# Designing a minibinder for the head closure knob

A tyrosine, set between an isoleucine and a valine on a β-strand, is the landmark of this site on the head closure knob. Around it lie further strand and loop residues, a mixture of hydrophobic, polar and charged side chains.

Target sequence: MYKDKVTIKRSQIVLLEDGSDKYNLAEIYVDIPCKLSQNNRSILSDKNDRATSISEDYILTLSPNYELKPNDVAIITTNLNQKLILDIIKPFKYPTHMEVSVRKKSDA

Starting binder, a miniprotein of 91 residues: SNLPYEVTMRLRPKDAPGLVAEARFRWVRGRLYPRSAHIRPDPNPPEPKLKTVRAKDVSDREVEEMIRRALRILRNLFGMDFEPLEIEVRN

A model of the two together, with the target as the first chain:
């Protein structure tokens, strides 16, 4: 069922040996089984603005045992070896699984 | 001691079977500093007995303190309680 893999990175304050604090995006979870599904809301871009479909929304499904937070970064490798880097928007836990809204950053 | 030690640990999250945490720290002048830490799937976790490998000049008390501080750091990072499986202390 879960044939994709996700690695989760989270911004953290890390105390270095010299006593300084630095934010350091760290891999919190590595190679976690998941399923990435495309949310088709952005596929139906309106007829008036074909060039402005700039976001793709996805649903990431995985075990509810993980603690994911908004603004975590999801690095997903699909079972076809495609790699996606998506931002965690909102996790929602169910008893048997968790569904996480994720979104690709867009540039103009 | 003025010498820094590399501390490598493998740990089991108590409430998440089939996972292992892998973490690296430095121990300098009685303080433990995280270098990396992550959790990955491991359906066959290592033996239930803690394995300790340490440099000759590291006492049992120091190892116990390293473990205690590592568990606190990892709890802050992951929001989970861990059981240590392996600790390796090298200079």

All structures and binding effects described here are computed, not measured. The starting binder cannot be placed on the target with confidence. Each mutation is made in the working design, the best so far, and is compared with it.

## P to S at position 41

What happens when the proline in the binder's third strand becomes serine?

Result: Predicted binding is reduced, and the starting binder remains the working design. Neither version docks convincingly, so contacts cannot explain the difference. Serine gives up proline's rigidity and nonpolar ring, either of which may matter.

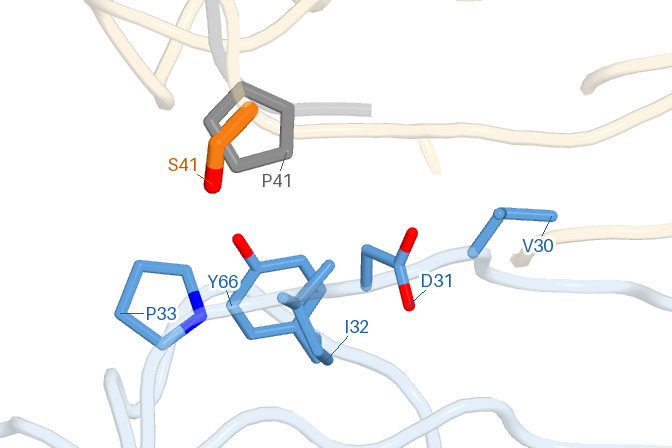
P to S at position 41 near target V30, D31, I32, P33 and Y66, with the old side chain gray, the new one orange and target residues blue. These views use one predicted model apiece and draw its polar contacts as dashes; some don't hold up in repeat predictions, and the text doesn't count them.

## I to V at position 39

How does the binder fare with a slightly smaller side chain in the same strand?

Result: The mutation is predicted to be tolerated, with no clear gain, and is not kept. This design does settle into a defined position: V39 forms backbone hydrogen bonds with target I28 and V30 and rests against Y29. Valine, like isoleucine, is β-branched and suits such strand pairing.

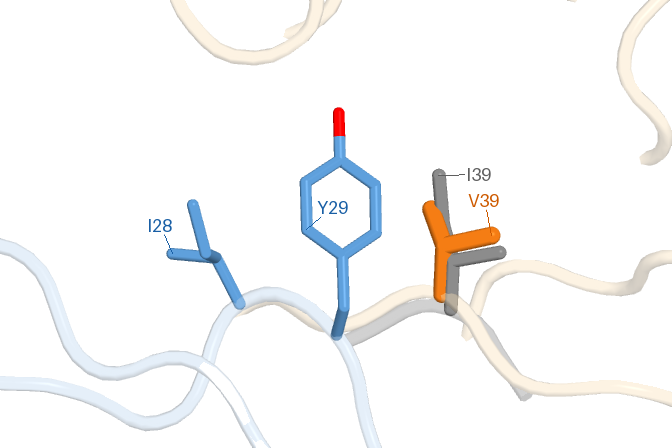
I to V at position 39, shown with target I28 and Y29.

## F to Y at position 78

What does adding a hydroxyl to this ring on the binder's helix do?

Result: The modelled interface improves, and this becomes the working design. Where the starting binder had no reliable placement, Y78 now lies against target I28 and Y29 and hydrogen-bonds to the backbone of I28. The hydroxyl probably fixes the ring in place by satisfying a polar backbone group amid hydrophobic side chains.

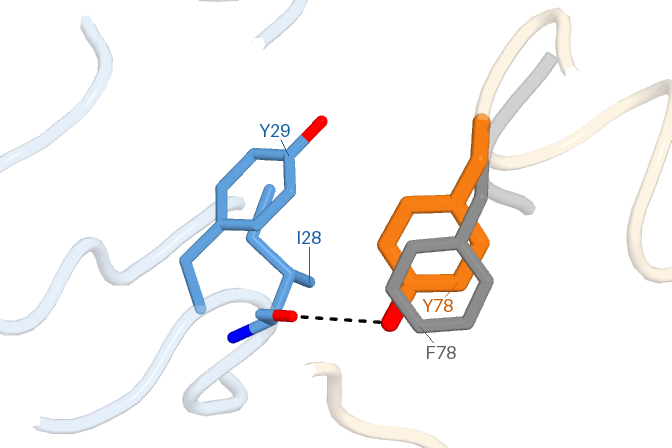
F to Y at position 78, shown with target I28 and Y29.

## I to M at position 39

What if binder position 39 carries a longer, unbranched side chain?

Result: The mutation is predicted to destabilize the complex and is dropped. In the working design, I39 pairs its backbone with target I28 and V30 and contacts Y29. With methionine, the binder's placement becomes uncertain. Since valine is tolerated in the starting binder, β-branching may matter more here than hydrophobicity alone.

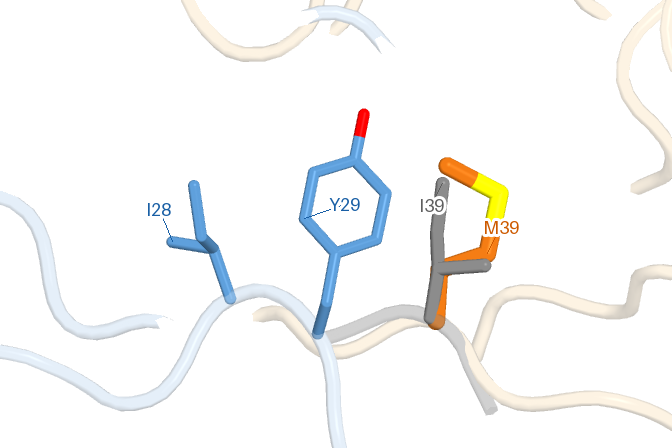
I to M at position 39, shown with target I28 and Y29.

## M to F at position 80

What follows from putting an aromatic ring in the loop after the binder's helix?

Result: Predicted binding is reduced, so methionine stays. M80 only grazes target Y29 and N65, and the phenylalanine design has no dependable docking. A rigid ring may fit poorly where a flexible chain can adjust.

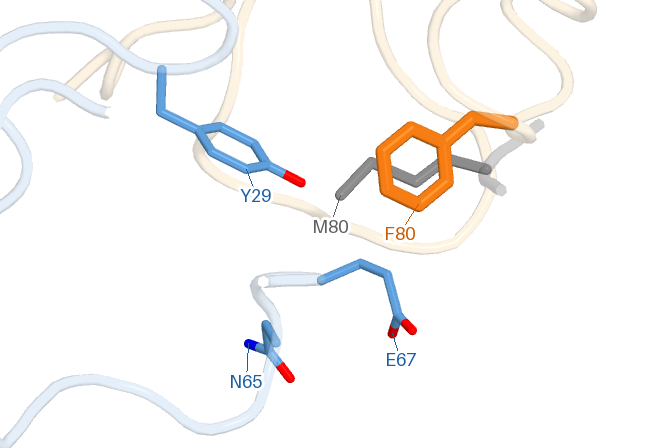
M to F at position 80, shown with target Y29, N65 and E67.

## P to R at position 41

How does a long, positive side chain behave at binder position 41?

Result: The modelled interface deteriorates sharply, and the mutation is discarded. P41 sits against target D31 and I32. Arginine could in principle pair with the aspartate, yet the binder loses its defined placement. Together with the serine design, this suggests that proline's compact ring or constrained backbone is valuable.

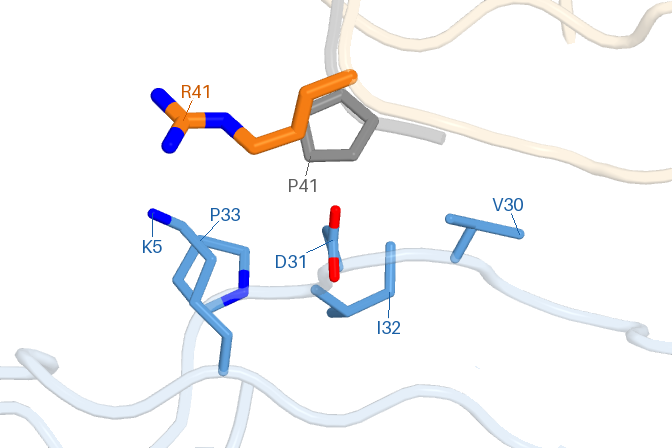
P to R at position 41, shown with target K5, V30, D31, I32 and P33.

## V to I at position 28

What is the effect of one more carbon at this position in the binder's second strand?

Result: Predicted binding is essentially unchanged, and the working design keeps valine. Both side chains lean on target E17, so the extra carbon appears to be accommodated without adding anything useful.

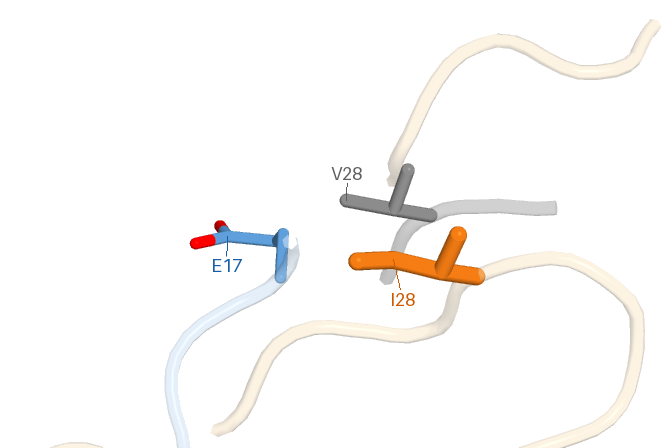
V to I at position 28, shown with target E17.

## Y to I at position 78

What happens when the tyrosine on the binder's helix becomes aliphatic?

Result: This is predicted to be highly damaging, and Y78 is retained. Isoleucine has neither the ring that meets target I28 and Y29 nor the hydroxyl to reach the I28 backbone, and no trustworthy complex emerges. Phenylalanine also falls short of tyrosine, so hydrophobicity alone seems insufficient.

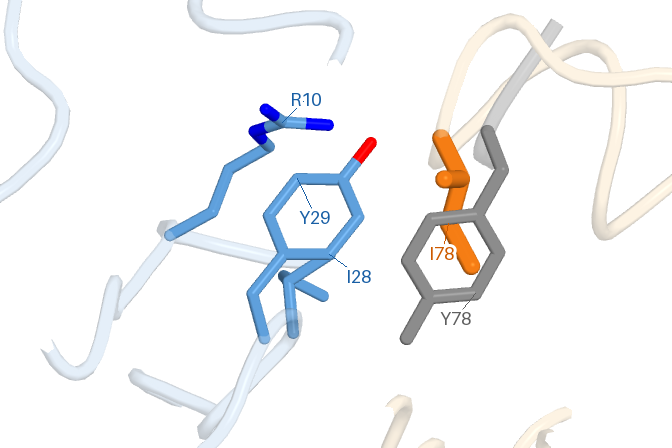
Y to I at position 78, shown with target R10, I28 and Y29.

## A to E at position 37

What does glutamate do in place of the alanine in the binder's third strand?

Result: Predicted binding is greatly reduced, so the mutation is set aside. A37 lightly brushes target E27 and I28, whereas the glutamate design cannot be docked with confidence. Crowding beside the paired strands is one possible cause, and repulsion from E27 could add to it.

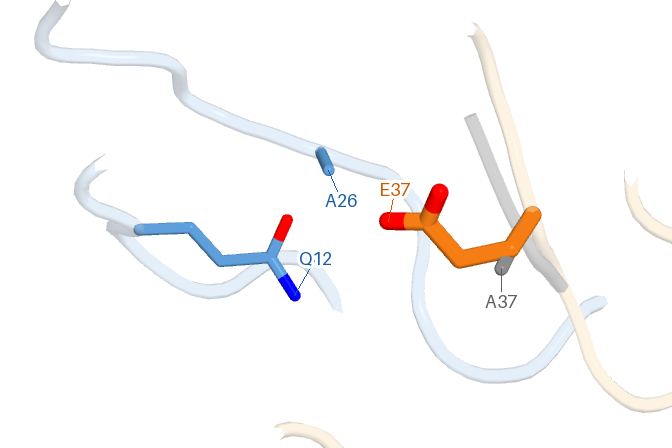
A to E at position 37, shown with target Q12 and A26.

## A to D at position 37

How does the shorter acid, aspartate, fare at this binder position?

Result: It is predicted to destabilize the complex severely, and alanine stays. The light contact with target E27 and I28 again gives way to an uncertain placement. Aspartate is still larger than alanine and is a poor strand former. The two acids alone cannot separate size from charge.

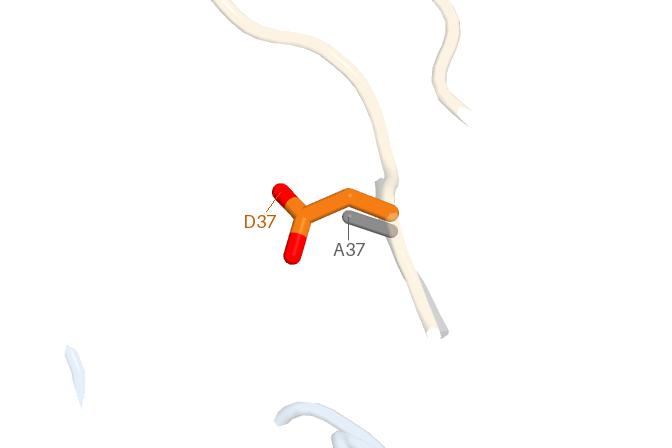
A to D at position 37, with no target residue close enough to be drawn.

## P to Y at position 34

What comes of exchanging this proline, earlier in the binder's third strand, for tyrosine?

Result: The mutation is predicted to be strongly advantageous and joins Y78 in the working design. P34 only skims target V14, while Y34 lies against both Q12 and V14 and hydrogen-bonds to Q12. Tyrosine plausibly suits this mixed patch because it offers a broad nonpolar face along with a polar tip.

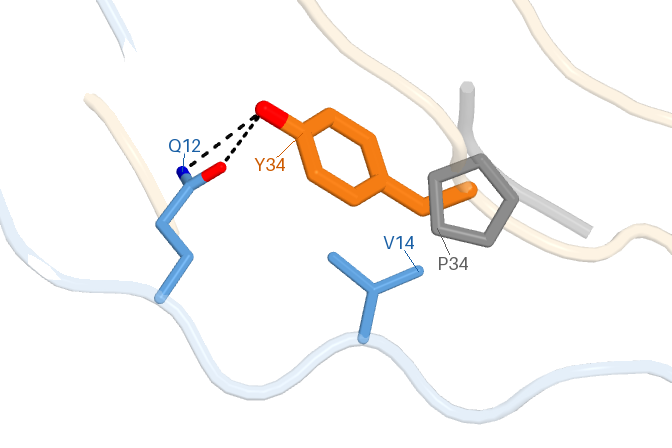
P to Y at position 34, shown with target Q12 and V14.

## D to G at position 15

What happens when this binder loop residue loses its side chain?

Result: The modelled interface deteriorates, and the mutation is not adopted. Aspartate and glycine both make only glancing contact with target N65. Elsewhere, binder A16 gains contact with N65, and the backbone of binder L77 gains a hydrogen bond to target R10. These gains do not explain the decline, which might reflect a looser loop.

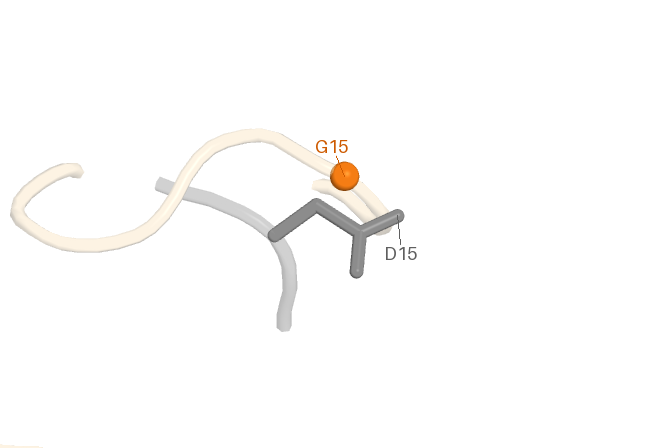
D to G at position 15, with no target residue close enough to be drawn.

## L to A at position 71

What is the effect of trimming a leucine in the binder's helix?

Result: Predicted binding is about the same, and the working design is left as it is. Neither residue makes lasting contact with the target, and alanine suits helices, which probably explains the indifference.

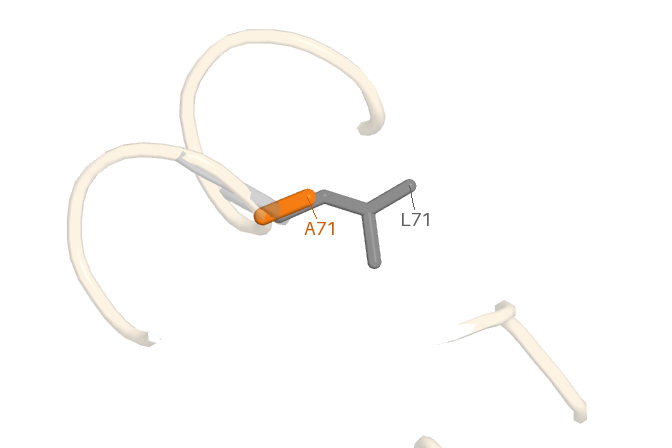
L to A at position 71, with no target residue close enough to be drawn.

## Y to Q at position 33

What if the tyrosine next to binder Y34 becomes glutamine?

Result: A large loss of binding is predicted, so Y33 stays. Its ring covers target L16 and E17, whereas glutamine makes only faint contact with L15. Binder V28 also loses its contact with E17, and Y34 its contact with V14. The ring therefore seems to help seat its neighbors as well as itself.

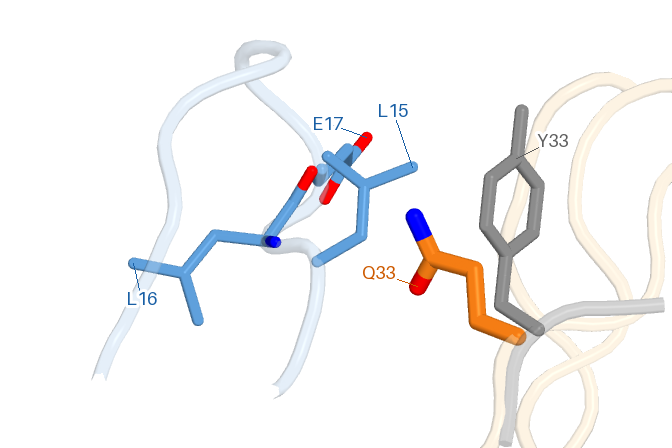
Y to Q at position 33, shown with target L15, L16 and E17.

## A to M at position 37

How does an uncharged, flexible side chain fare at binder position 37?

Result: Methionine is predicted to be very damaging and is not kept. Alanine's slight touch on target E27 and I28 is replaced by a complex too uncertain to interpret. Charge cannot explain this loss, so limited room is the simplest reading of all three substitutions here.

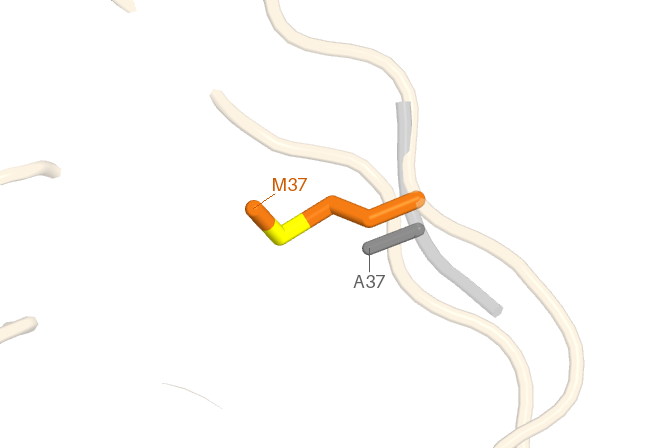
A to M at position 37, with no target residue close enough to be drawn.

## E to H at position 22

What does swapping an acid for histidine do in the binder's second strand?

Result: The swap is predicted to be tolerated but brings no benefit, so glutamate remains. Neither side chain engages the target consistently, and the charge here appears to matter little.

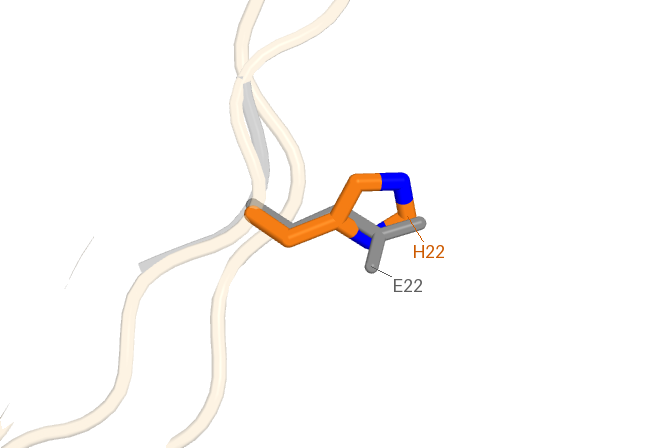
E to H at position 22, with no target residue close enough to be drawn.

## F to Y at position 82

What does an added hydroxyl do on this ring in the binder's fifth strand?

Result: Predicted binding falls steeply, and the mutation is dropped. F82 has no persistent target contact, yet the tyrosine design no longer docks reliably. Interface contacts do not account for this; the hydroxyl may disturb the binder's own packing.

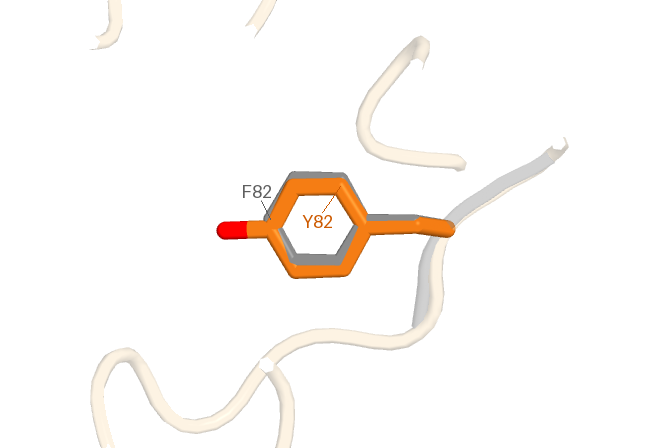
F to Y at position 82, laid onto the earlier design's pose, with no target residue close enough to be drawn.

## R to H at position 40

What happens when histidine replaces the arginine between binder I39 and P41?

Result: The modelled interface deteriorates markedly, so R40 is kept. Both residues rest on target V30, leaving the loss unexplained by contacts. Arginine's reach or positive charge may help near this acidic stretch of the target.

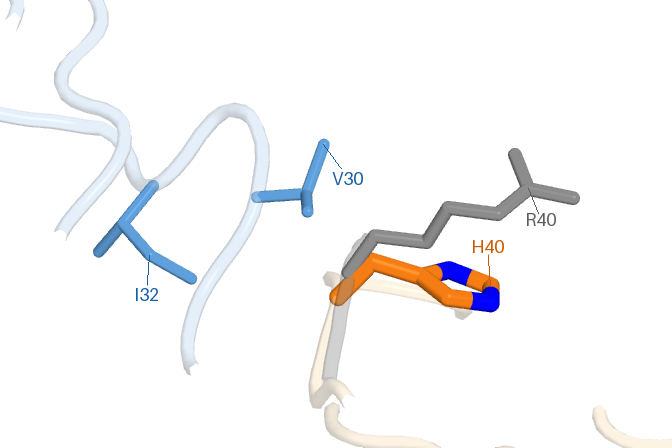
R to H at position 40, shown with target V30 and I32.

## The resulting binder

The best design carries two mutations, F to Y at position 78 and P to Y at position 34. Its predicted binding is much improved over the start, and its interface is modelled with confidence.

Final sequence: SNLPYEVTMRLRPKDAPGLVAEARFRWVRGRLYYRSAHIRPDPNPPEPKLKTVRAKDVSDREVEEMIRRALRILRNLYGMDFEPLEIEVRN

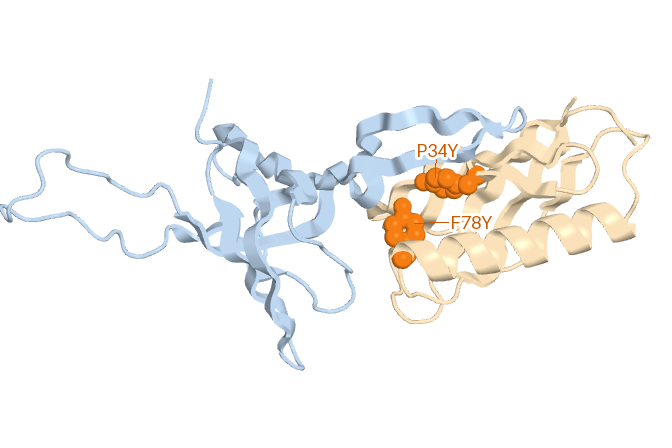
The whole final complex, with the target pale blue, the binder pale orange and the side chains that differ from the start as orange spheres.

## What this target wants from a binder

The predictions favor a binder strand that pairs with the target backbone at I28 and V30. Binder position 39 makes this pairing and suits a β-branched residue against target Y29. Alongside it, binder H38 contacts I28 and V30, R40 rests on V30, and P41 meets D31 and I32. Arginine at 40, proline at 41 and a small alanine at 37 are preferred to every alternative tried.

They also favor three binder tyrosines: Y78 against target I28 and Y29, Y34 against Q12 and V14, and Y33 against L16 and E17. At 78 and 34, ring packing comes with a hydrogen bond. Binder R26 and R35 form salt bridges with target E17, and binder L19 contacts Y66, although these three positions are untested.

The models argue against larger side chains at binder position 37, methionine at 39, phenylalanine at 80 and removing the rings at 33 or 78. Glycine at 15 and tyrosine at 82 are also disfavored, so a position with little target contact is not necessarily free to change. Positions 22, 28 and 71 accept the substitutions tried, with no predicted gain.